Designing a nanobody against a HicA family toxin

The target is a bacterial type II toxin-antitoxin system HicA family toxin: MPLAFRDLKEEVEAEGYSLEMTSKGHYWVITPSGGKLITFAVNHKQNSRGEVFDSYVSKVRKAIREDQRKEELV

The starting nanobody, numbered sequentially along its chain, is: QVQLVESGGGSVQAGGSLRLSCAASGRTSDLKAMAWFRQAPGKERENVAVIDFRFGDTYYAESVKGRFTISRDNAKNTVYLQMNSLKPEDTAVYYCAAAKGITLVLPDADEYDYWGQGTQVTVSS

Predicted complex (target, then binder):
């Protein structure tokens, strides 16, 4: 089930990460330290405000969890 | 830091095949994706294929789907581009690129951190 872009953005930002848009409307998830973590695409189909397909959502969430776990092990 | 060296370019007749290699050296543990771009005379550089190291996903430009395959050999820090059913339109300088972030789409060239110097591929009719 795709997720609204706004909801994913809020989820990512709530964890202390940020988004940077690329020239083609894709996004980088940026770590709190400023590093590039993972890309994802936004689908603007049929006047929607943008959706993110499930495959991207799951990979973004996994990348964030792994990044947070790395910080905990320090 | 990271150096990328392409090889395997050359001339081939239409319908033929070539295999490009890109060997990475230096701090290769920081790399999360590698890609192939190409640039034909008078055209802008275009992303042809990407392989993501974290999830193993591959992405291709529509113009090459079904004909080109990107793959990786972790033991040698090398990625390959197998190019089958080549057309004169595939004639270009092919560049290897690498990124520190997990790259799940075909992003533009400005999203890549490291570049090779390129290898010429010429396809004659």
């Amino acid at each position: 089930m795709p997720l609204a872009f706004r909801d994913l953005k809020e989820e990512v930002e709530a964890e202390g990460y940020s988004l940077e848009m690329t020239s083609k409307g894709h996004y980088w998830v940026i770590t709190p330290s400023g590093g590039k973590l993972i890309t994802f695409a936004v689908n603007h189909k049929q006047n929607s405000r943008g959706e993110v397909f499930d495959s991207y959502v799951s990979k973004v969430r996994k990348a964030i969890r792994e990044d947070q776990r790395k910080e905990e092990l320090v | 830091q990271v150096q990328l060296v392409e090889s395997g370019g050359g001339s081939v007749q239409a319908g033929g095949s070539l295999r490009l290699s890109c060997a990475a050296s230096g701090r290769t543990s920081d790399l999360k994706a590698m890609a192939w771009f190409r640039q034909a005379p008078g055209k802008e550089r275009e992303n042809v294929a990407v392989i993501d190291f974290r999830f193993g996903d591959t992405y291709y430009a529509e113009s090459v789907k079904g004909r080109f395959t990107i793959s990786r050999d972790n033991a040698k820090n090398t990625v390959y581009l197998q190019m089958n059913s080549l057309k004169p339109e595939d004639t270009a300088v092919y560049y290897c690129a690498a990124a520190k972030g997990i790259t799940l789409v075909l992003p533009d060239a400005d999203e890549y951190d490291y570049w090779g110097q390129g290898t010429q591929v010429t396809v004659s009719s």

Every structure and binding outcome here comes from prediction, and none from measurement.

Is it favourable for binding to change the nanobody's R to H at position 54 and F to D at position 55 in CDR2, along with L to M at position 104 and D to Q at position 108 in CDR3? It is predicted to be unfavourable. Neither design has a reliable pose on the target, so contacts cannot explain the difference. The starting design remains the incumbent, the best so far.

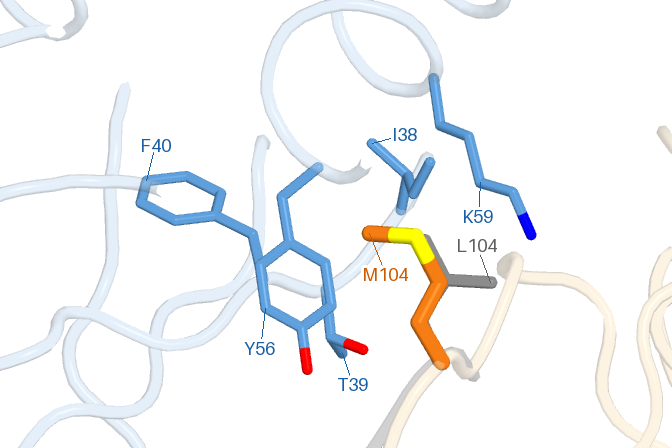
L to M at binder position 104 with target I38, Y56 and K59, showing the old side chain in gray, the new one in orange and the target's residues in blue. These views use one predicted model apiece and draw its polar contacts as dashes; only those that persist from model to model count as bonds in the text.

Would G to N at position 101, in CDR3, make the nanobody bind any differently from the incumbent? Yes, more weakly, by prediction. Asparagine adds a polar side chain and allows the backbone less freedom, but without a dependable pose the cause stays open.

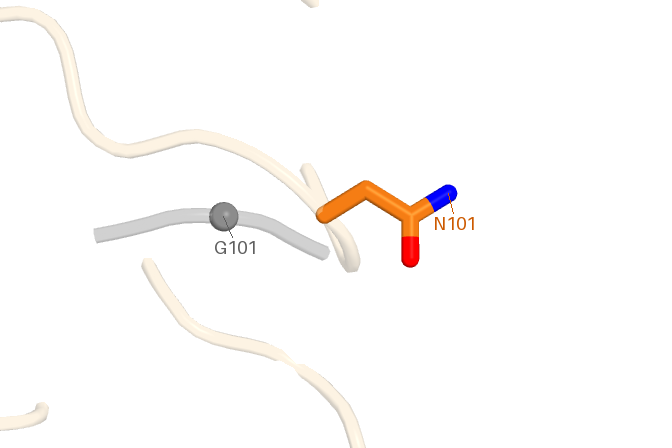
G to N at binder position 101, with the old binder laid onto the new pose and no target residue near enough to draw.

Is the variant with F to N at position 55 worse at binding than the incumbent? Yes, it is computed to be worse. A small amide takes the place of an aromatic ring in CDR2, and again there is no trustworthy interface to interpret.

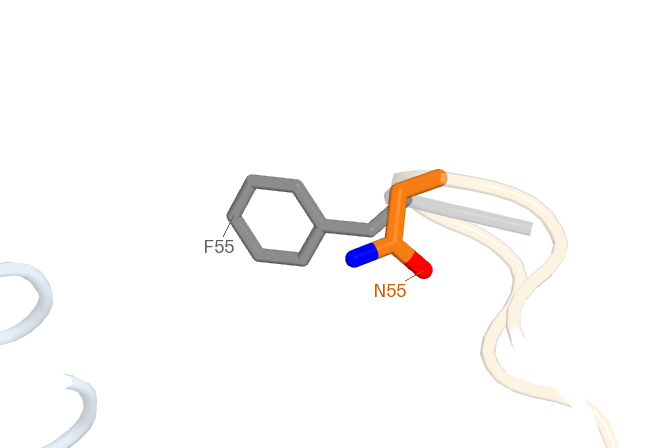
F to N at binder position 55, with the old binder laid onto the new pose and no target residue within drawing range.

Is Y to A at position 59 in CDR2, with I to Y at position 102, T to Y at position 103 and E to L at position 111 in CDR3, favourable or unfavourable? The prediction is unfavourable. CDR3 gains bulky rings and loses a charge, but the placement remains uncertain and no single replacement can be blamed.

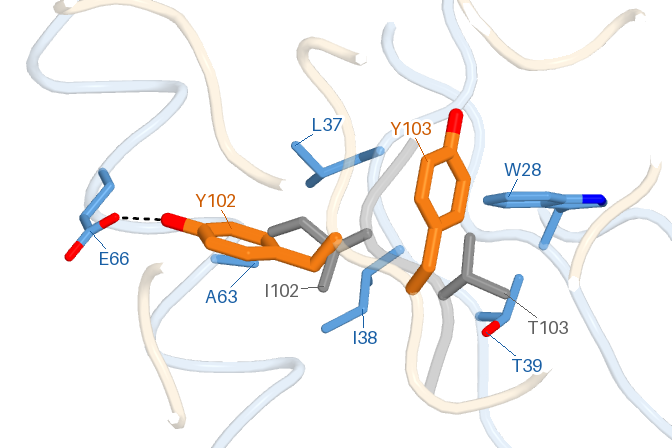
I to Y at binder position 102 and T to Y at position 103, with target W28, L37, I38 and T39.

Would K to R at position 100 and L to I at position 104, both in CDR3, alter binding? Yes, it is expected to weaken. Both replacements are conservative, and with no settled pose the loss goes unexplained. The starting design still stands.

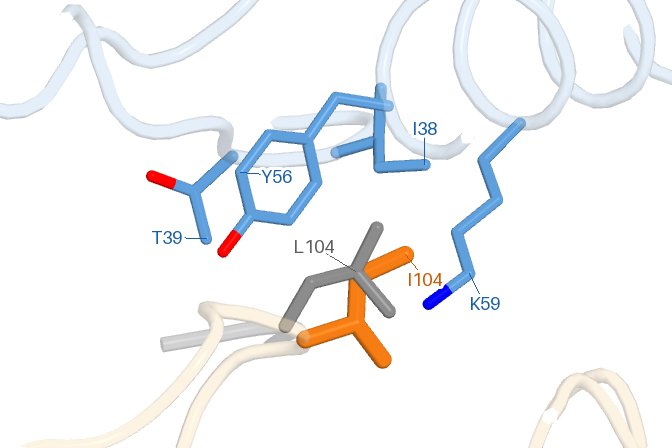
L to I at binder position 104, with target I38, T39, Y56 and K59.

Does the variant with R to F at position 54 and V to L at position 105 bind worse than the incumbent? No, it is predicted to bind better, and a credible pose appears. The binder's F54 lies against K62, A63 and E66 on the target's helical surface, and its L105 meets target Y56. Removing arginine may ease repulsion near the lysine, while leucine reaches farther than valine. The credit cannot be divided, and both replacements enter the new incumbent.

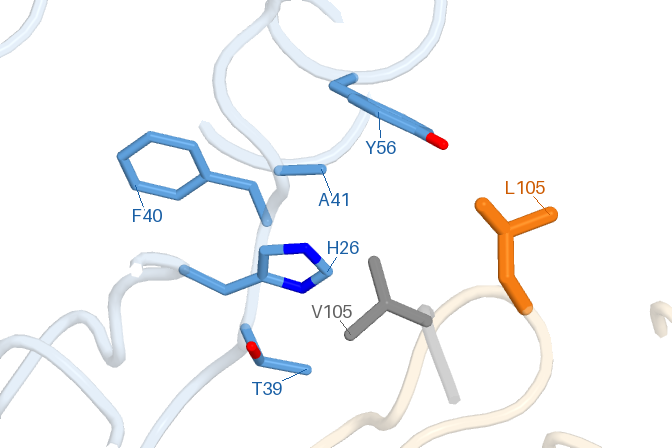
V to L at binder position 105, with target H26, T39, F40, A41 and Y56.

Is P to L at position 107, in CDR3, favourable for binding? It is highly favourable in the prediction. The proline had no consistent contact, whereas the leucine rests on W28 in a target strand, and binder T103 and E111 give up their packing there. The binder also gains backbone hydrogen bonds from I102 to target T39 and from L104 to target Y56, and L105 now touches T39. Leucine suits a tryptophan surface, and losing proline's rigid ring may let the whole loop settle. This variant becomes the incumbent.

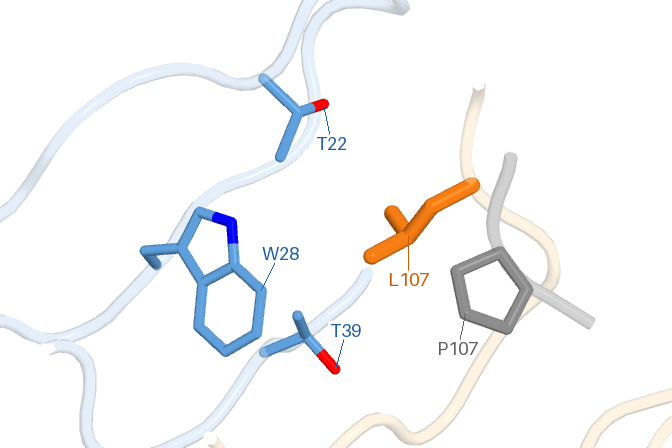
P to L at binder position 107, with target T22, W28 and T39.

Would binding differ with K to N at position 32 in CDR1, F to L at position 54, L to P at position 105 and E to D at position 111? Yes, it is modelled as much weaker, and the pose becomes unreliable. In the incumbent, K32 has no lasting contact, but F54 leans on target E66 and L105 covers target H26, T39 and F40. Binder E111 forms a salt bridge with target K36 and hydrogen bonds with W28 and the S23 backbone. A shorter aspartate may not reach these partners, and proline may distort CDR3, though this round cannot separate the effects.

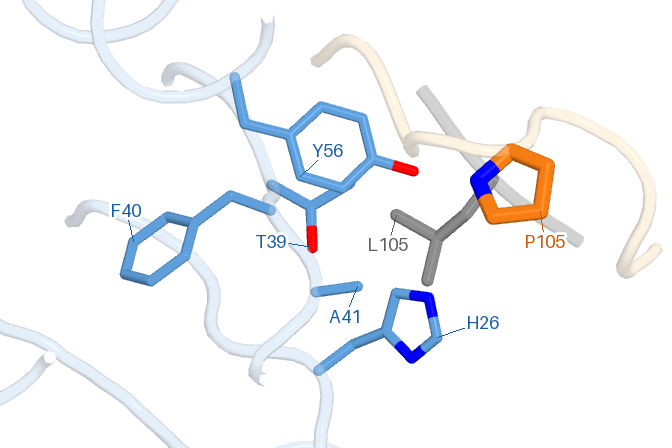
L to P at binder position 105, with target H26, T39, F40, A41 and Y56.

Is the variant with F to Y at position 54, F to Y at position 55, Y to H at position 59 and L to M at position 104 a poorer binder? Yes, far poorer by prediction. Binder Y54 hydrogen bonds to target E66 and Y55 to the target's K59 backbone, but position 55 loses its packing against I38 and K62. Binder H59 loses a glancing contact with K59. Binder M104 keeps leucine's packing partners but drops the backbone bond to target Y56, and E111 lets go of S23. The new hydrogen bonds apparently fail to repay these losses.

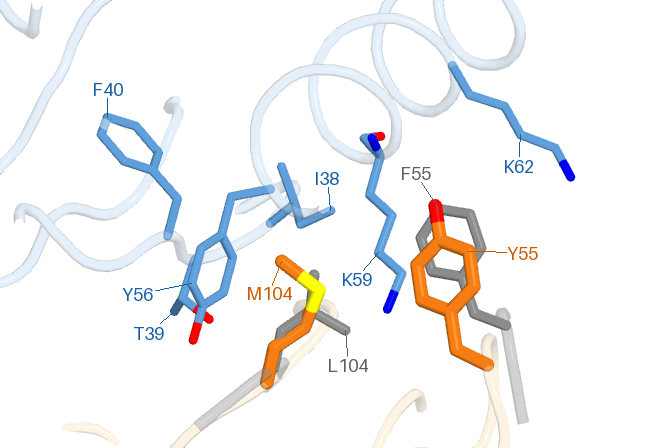
L to M at binder position 104 and F to Y at position 55, with target I38, T39, Y56, K59 and K62.

Is F to E at position 55 favourable or unfavourable? It is computed to be unfavourable. The phenylalanine sits against target I38, K59 and K62. Glutamate forms salt bridges with both lysines and leaves I38, while binder F54 picks up target K62 and A63. Lysine has a long hydrocarbon stem, and covering those stems and I38 seems worth more than pairing with the charged tips. The incumbent keeps F55.

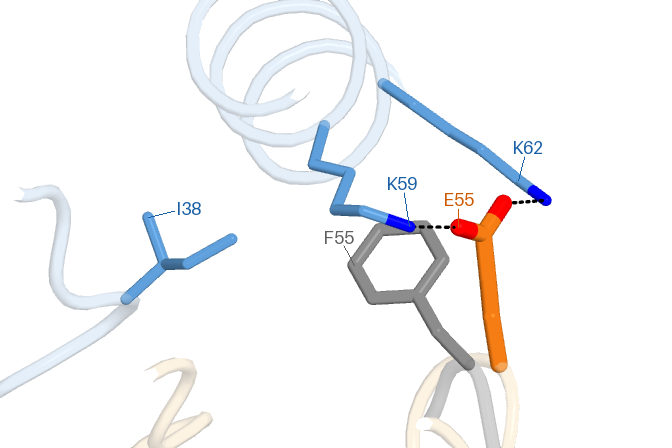
F to E at binder position 55, with target I38, K59 and K62.

Would F to N at position 54, L to W at position 104, L to A at position 105 and D to Q at position 108 change binding? Yes, predicted binding is far weaker, with no dependable pose. The incumbent's L104 fits among target I38, Y56 and K59, where tryptophan may be too bulky. Asparagine and alanine offer less nonpolar surface at 54 and 105, and glutamine cannot keep the salt bridge from binder D108 to target K24. Any of these could contribute.

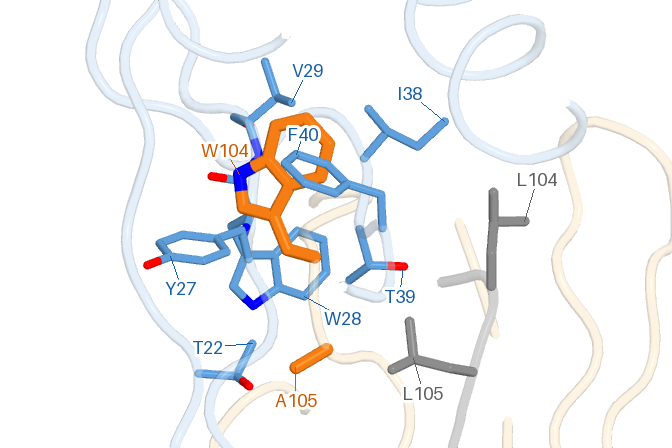
L to W at binder position 104 and L to A at position 105, laid onto the earlier design's pose, with target W28, I38, T39 and F40.

Is binding worse with G to D at position 101, L to R at position 104, D to K at position 108 and D to S at position 110? Yes, it is expected to be much worse, and the pose is no longer credible. In the incumbent, G101 only grazes target W28, K36 and L37, and D110 grazes S23. Arginine at 104 and lysine at 108 would put positive charges beside target K59 and K24, so repulsion is a plausible but untested cause.

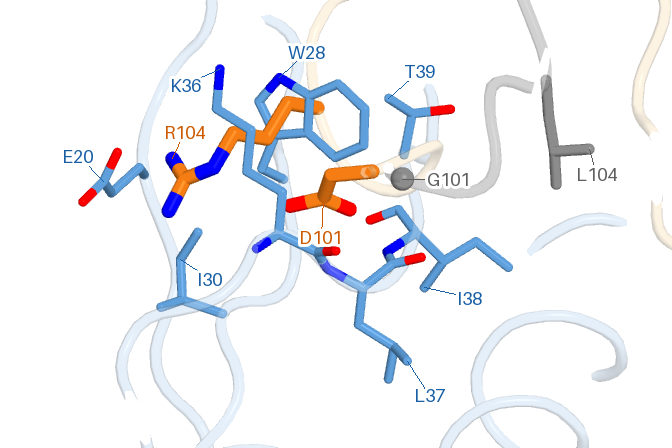
L to R at binder position 104 and G to D at position 101, laid onto the earlier design's pose, with target W28, K36, L37 and I38.

Are I to G at position 102 and L to N at position 107 favourable together? They are predicted to be very unfavourable. Binder G102 still pairs its backbone with target L37 and T39, but has no side chain to cover I38. Binder N107 leaves target W28 and only brushes H26 and T39. Binder E111 loses its bonds to K36 and S23, although F54 gains contact with A63 and D110 bonds to S23. Backbone pairing seems to need nonpolar packing around it.

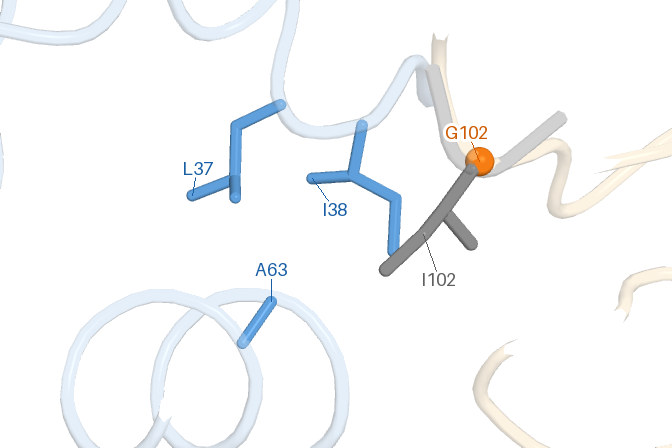
I to G at binder position 102, with target L37, I38 and A63.

Would L to I at position 31 and A to S at position 33 in CDR1, with T to V at position 103 and L to F at position 105, change binding? Yes, it is modelled as stronger. Neither CDR1 position has steady contact before or after. Threonine at 103 only skimmed target W28 and T39, while valine, with a methyl in place of the hydroxyl, packs against W28. Binder F105 keeps target H26, T39 and F40 and extends to A41 and Y56. Binder L107 loses its W28 contact and L104 its backbone bond to Y56. The broader nonpolar cover from 103 and 105 probably explains the gain, though neither is isolated. All four replacements pass into the new incumbent.

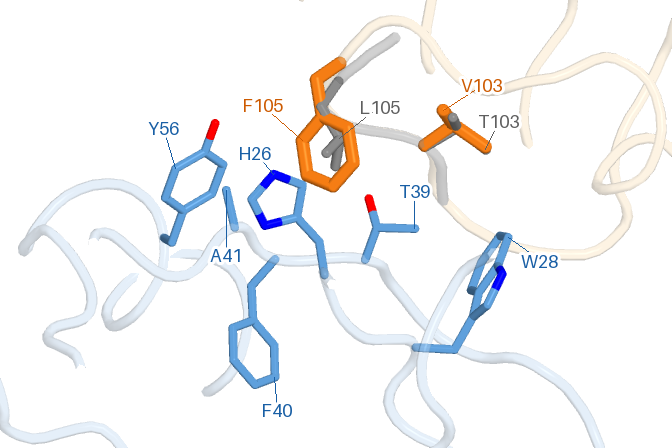
L to F at binder position 105 and T to V at position 103, with target H26, W28, F40, A41 and Y56.

Is the variant with D to P at position 108 worse than the incumbent? No, the prediction finds it about equivalent. Aspartate hydrogen bonds to S23 and forms a salt bridge with K24 in a target loop, whereas proline makes no lasting contact. These bonds may add little because water competes for them, or proline's rigidity may offset their loss. The incumbent retains D108.

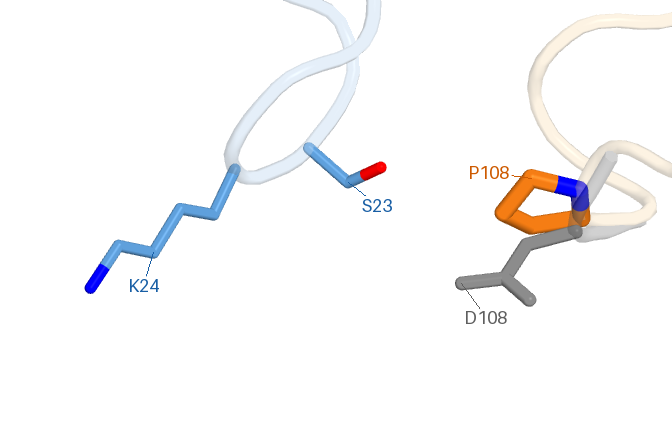
D to P at binder position 108, with target S23 and K24.

Is D to Q at position 57 in CDR2, with G to W at position 101, favourable for binding? It is markedly unfavourable by prediction. Binder Q57 touches target K59 but loses aspartate's salt bridge. Binder W101 presses on target W28 and K36, which glycine only skimmed. Binder L107 regains W28, but V103 loses it, D108 loses its bond to S23, and E111 leaves T22. The large ring may displace its neighbours, though the lost charge could matter too.

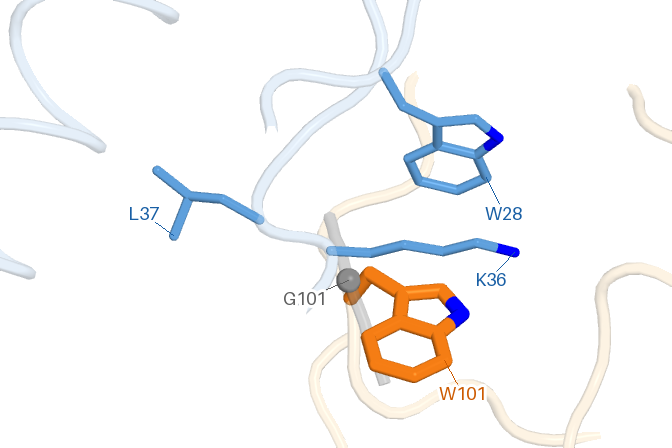
G to W at binder position 101, with target W28, K36 and L37.

The best design overall is the incumbent with I31, S33, F54, V103, F105 and L107. It has a confidently modelled interface and is predicted to bind far better than the start.

Its sequence is: QVQLVESGGGSVQAGGSLRLSCAASGRTSDIKSMAWFRQAPGKERENVAVIDFFFGDTYYAESVKGRFTISRDNAKNTVYLQMNSLKPEDTAVYYCAAAKGIVLFLLDADEYDYWGQGTQVTVSS

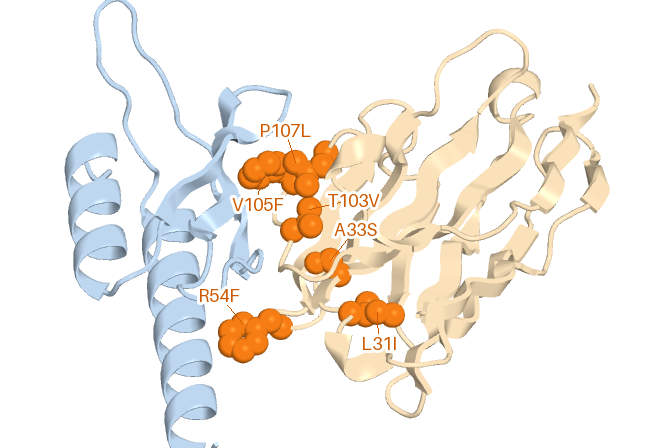
The whole final complex, with the target pale blue, the binder pale orange and the side chains that differ from the start as orange spheres.

For this target, the predictions favour a CDR3 that pairs its backbone with the target's L37 to T39 strand and surrounds that pairing with nonpolar side chains. On the binder, that means isoleucine at 102 against target I38, valine at 103 against W28, leucine at 104 among I38, Y56 and K59, and phenylalanine at 105 across H26, T39, F40, A41 and Y56. Leucine is strongly preferred to proline at 107, perhaps for loop shape, since its W28 contact does not persist. In CDR2, the predictions favour phenylalanines at 54 and 55 against the target's helical surface.

The best design also pairs binder D57 with target K59 and binder E111 with target K36, although neither is tested alone, while the bridge from D108 to K24 looks dispensable. The predictions argue against trading the ring at 55 for a small polar or acidic side chain, even beside lysines. More tentatively, since the evidence comes mostly from combined replacements, they discourage adding a side chain at 101, replacing L104, shrinking 102 or 105, and placing positive charge beside the target's lysines.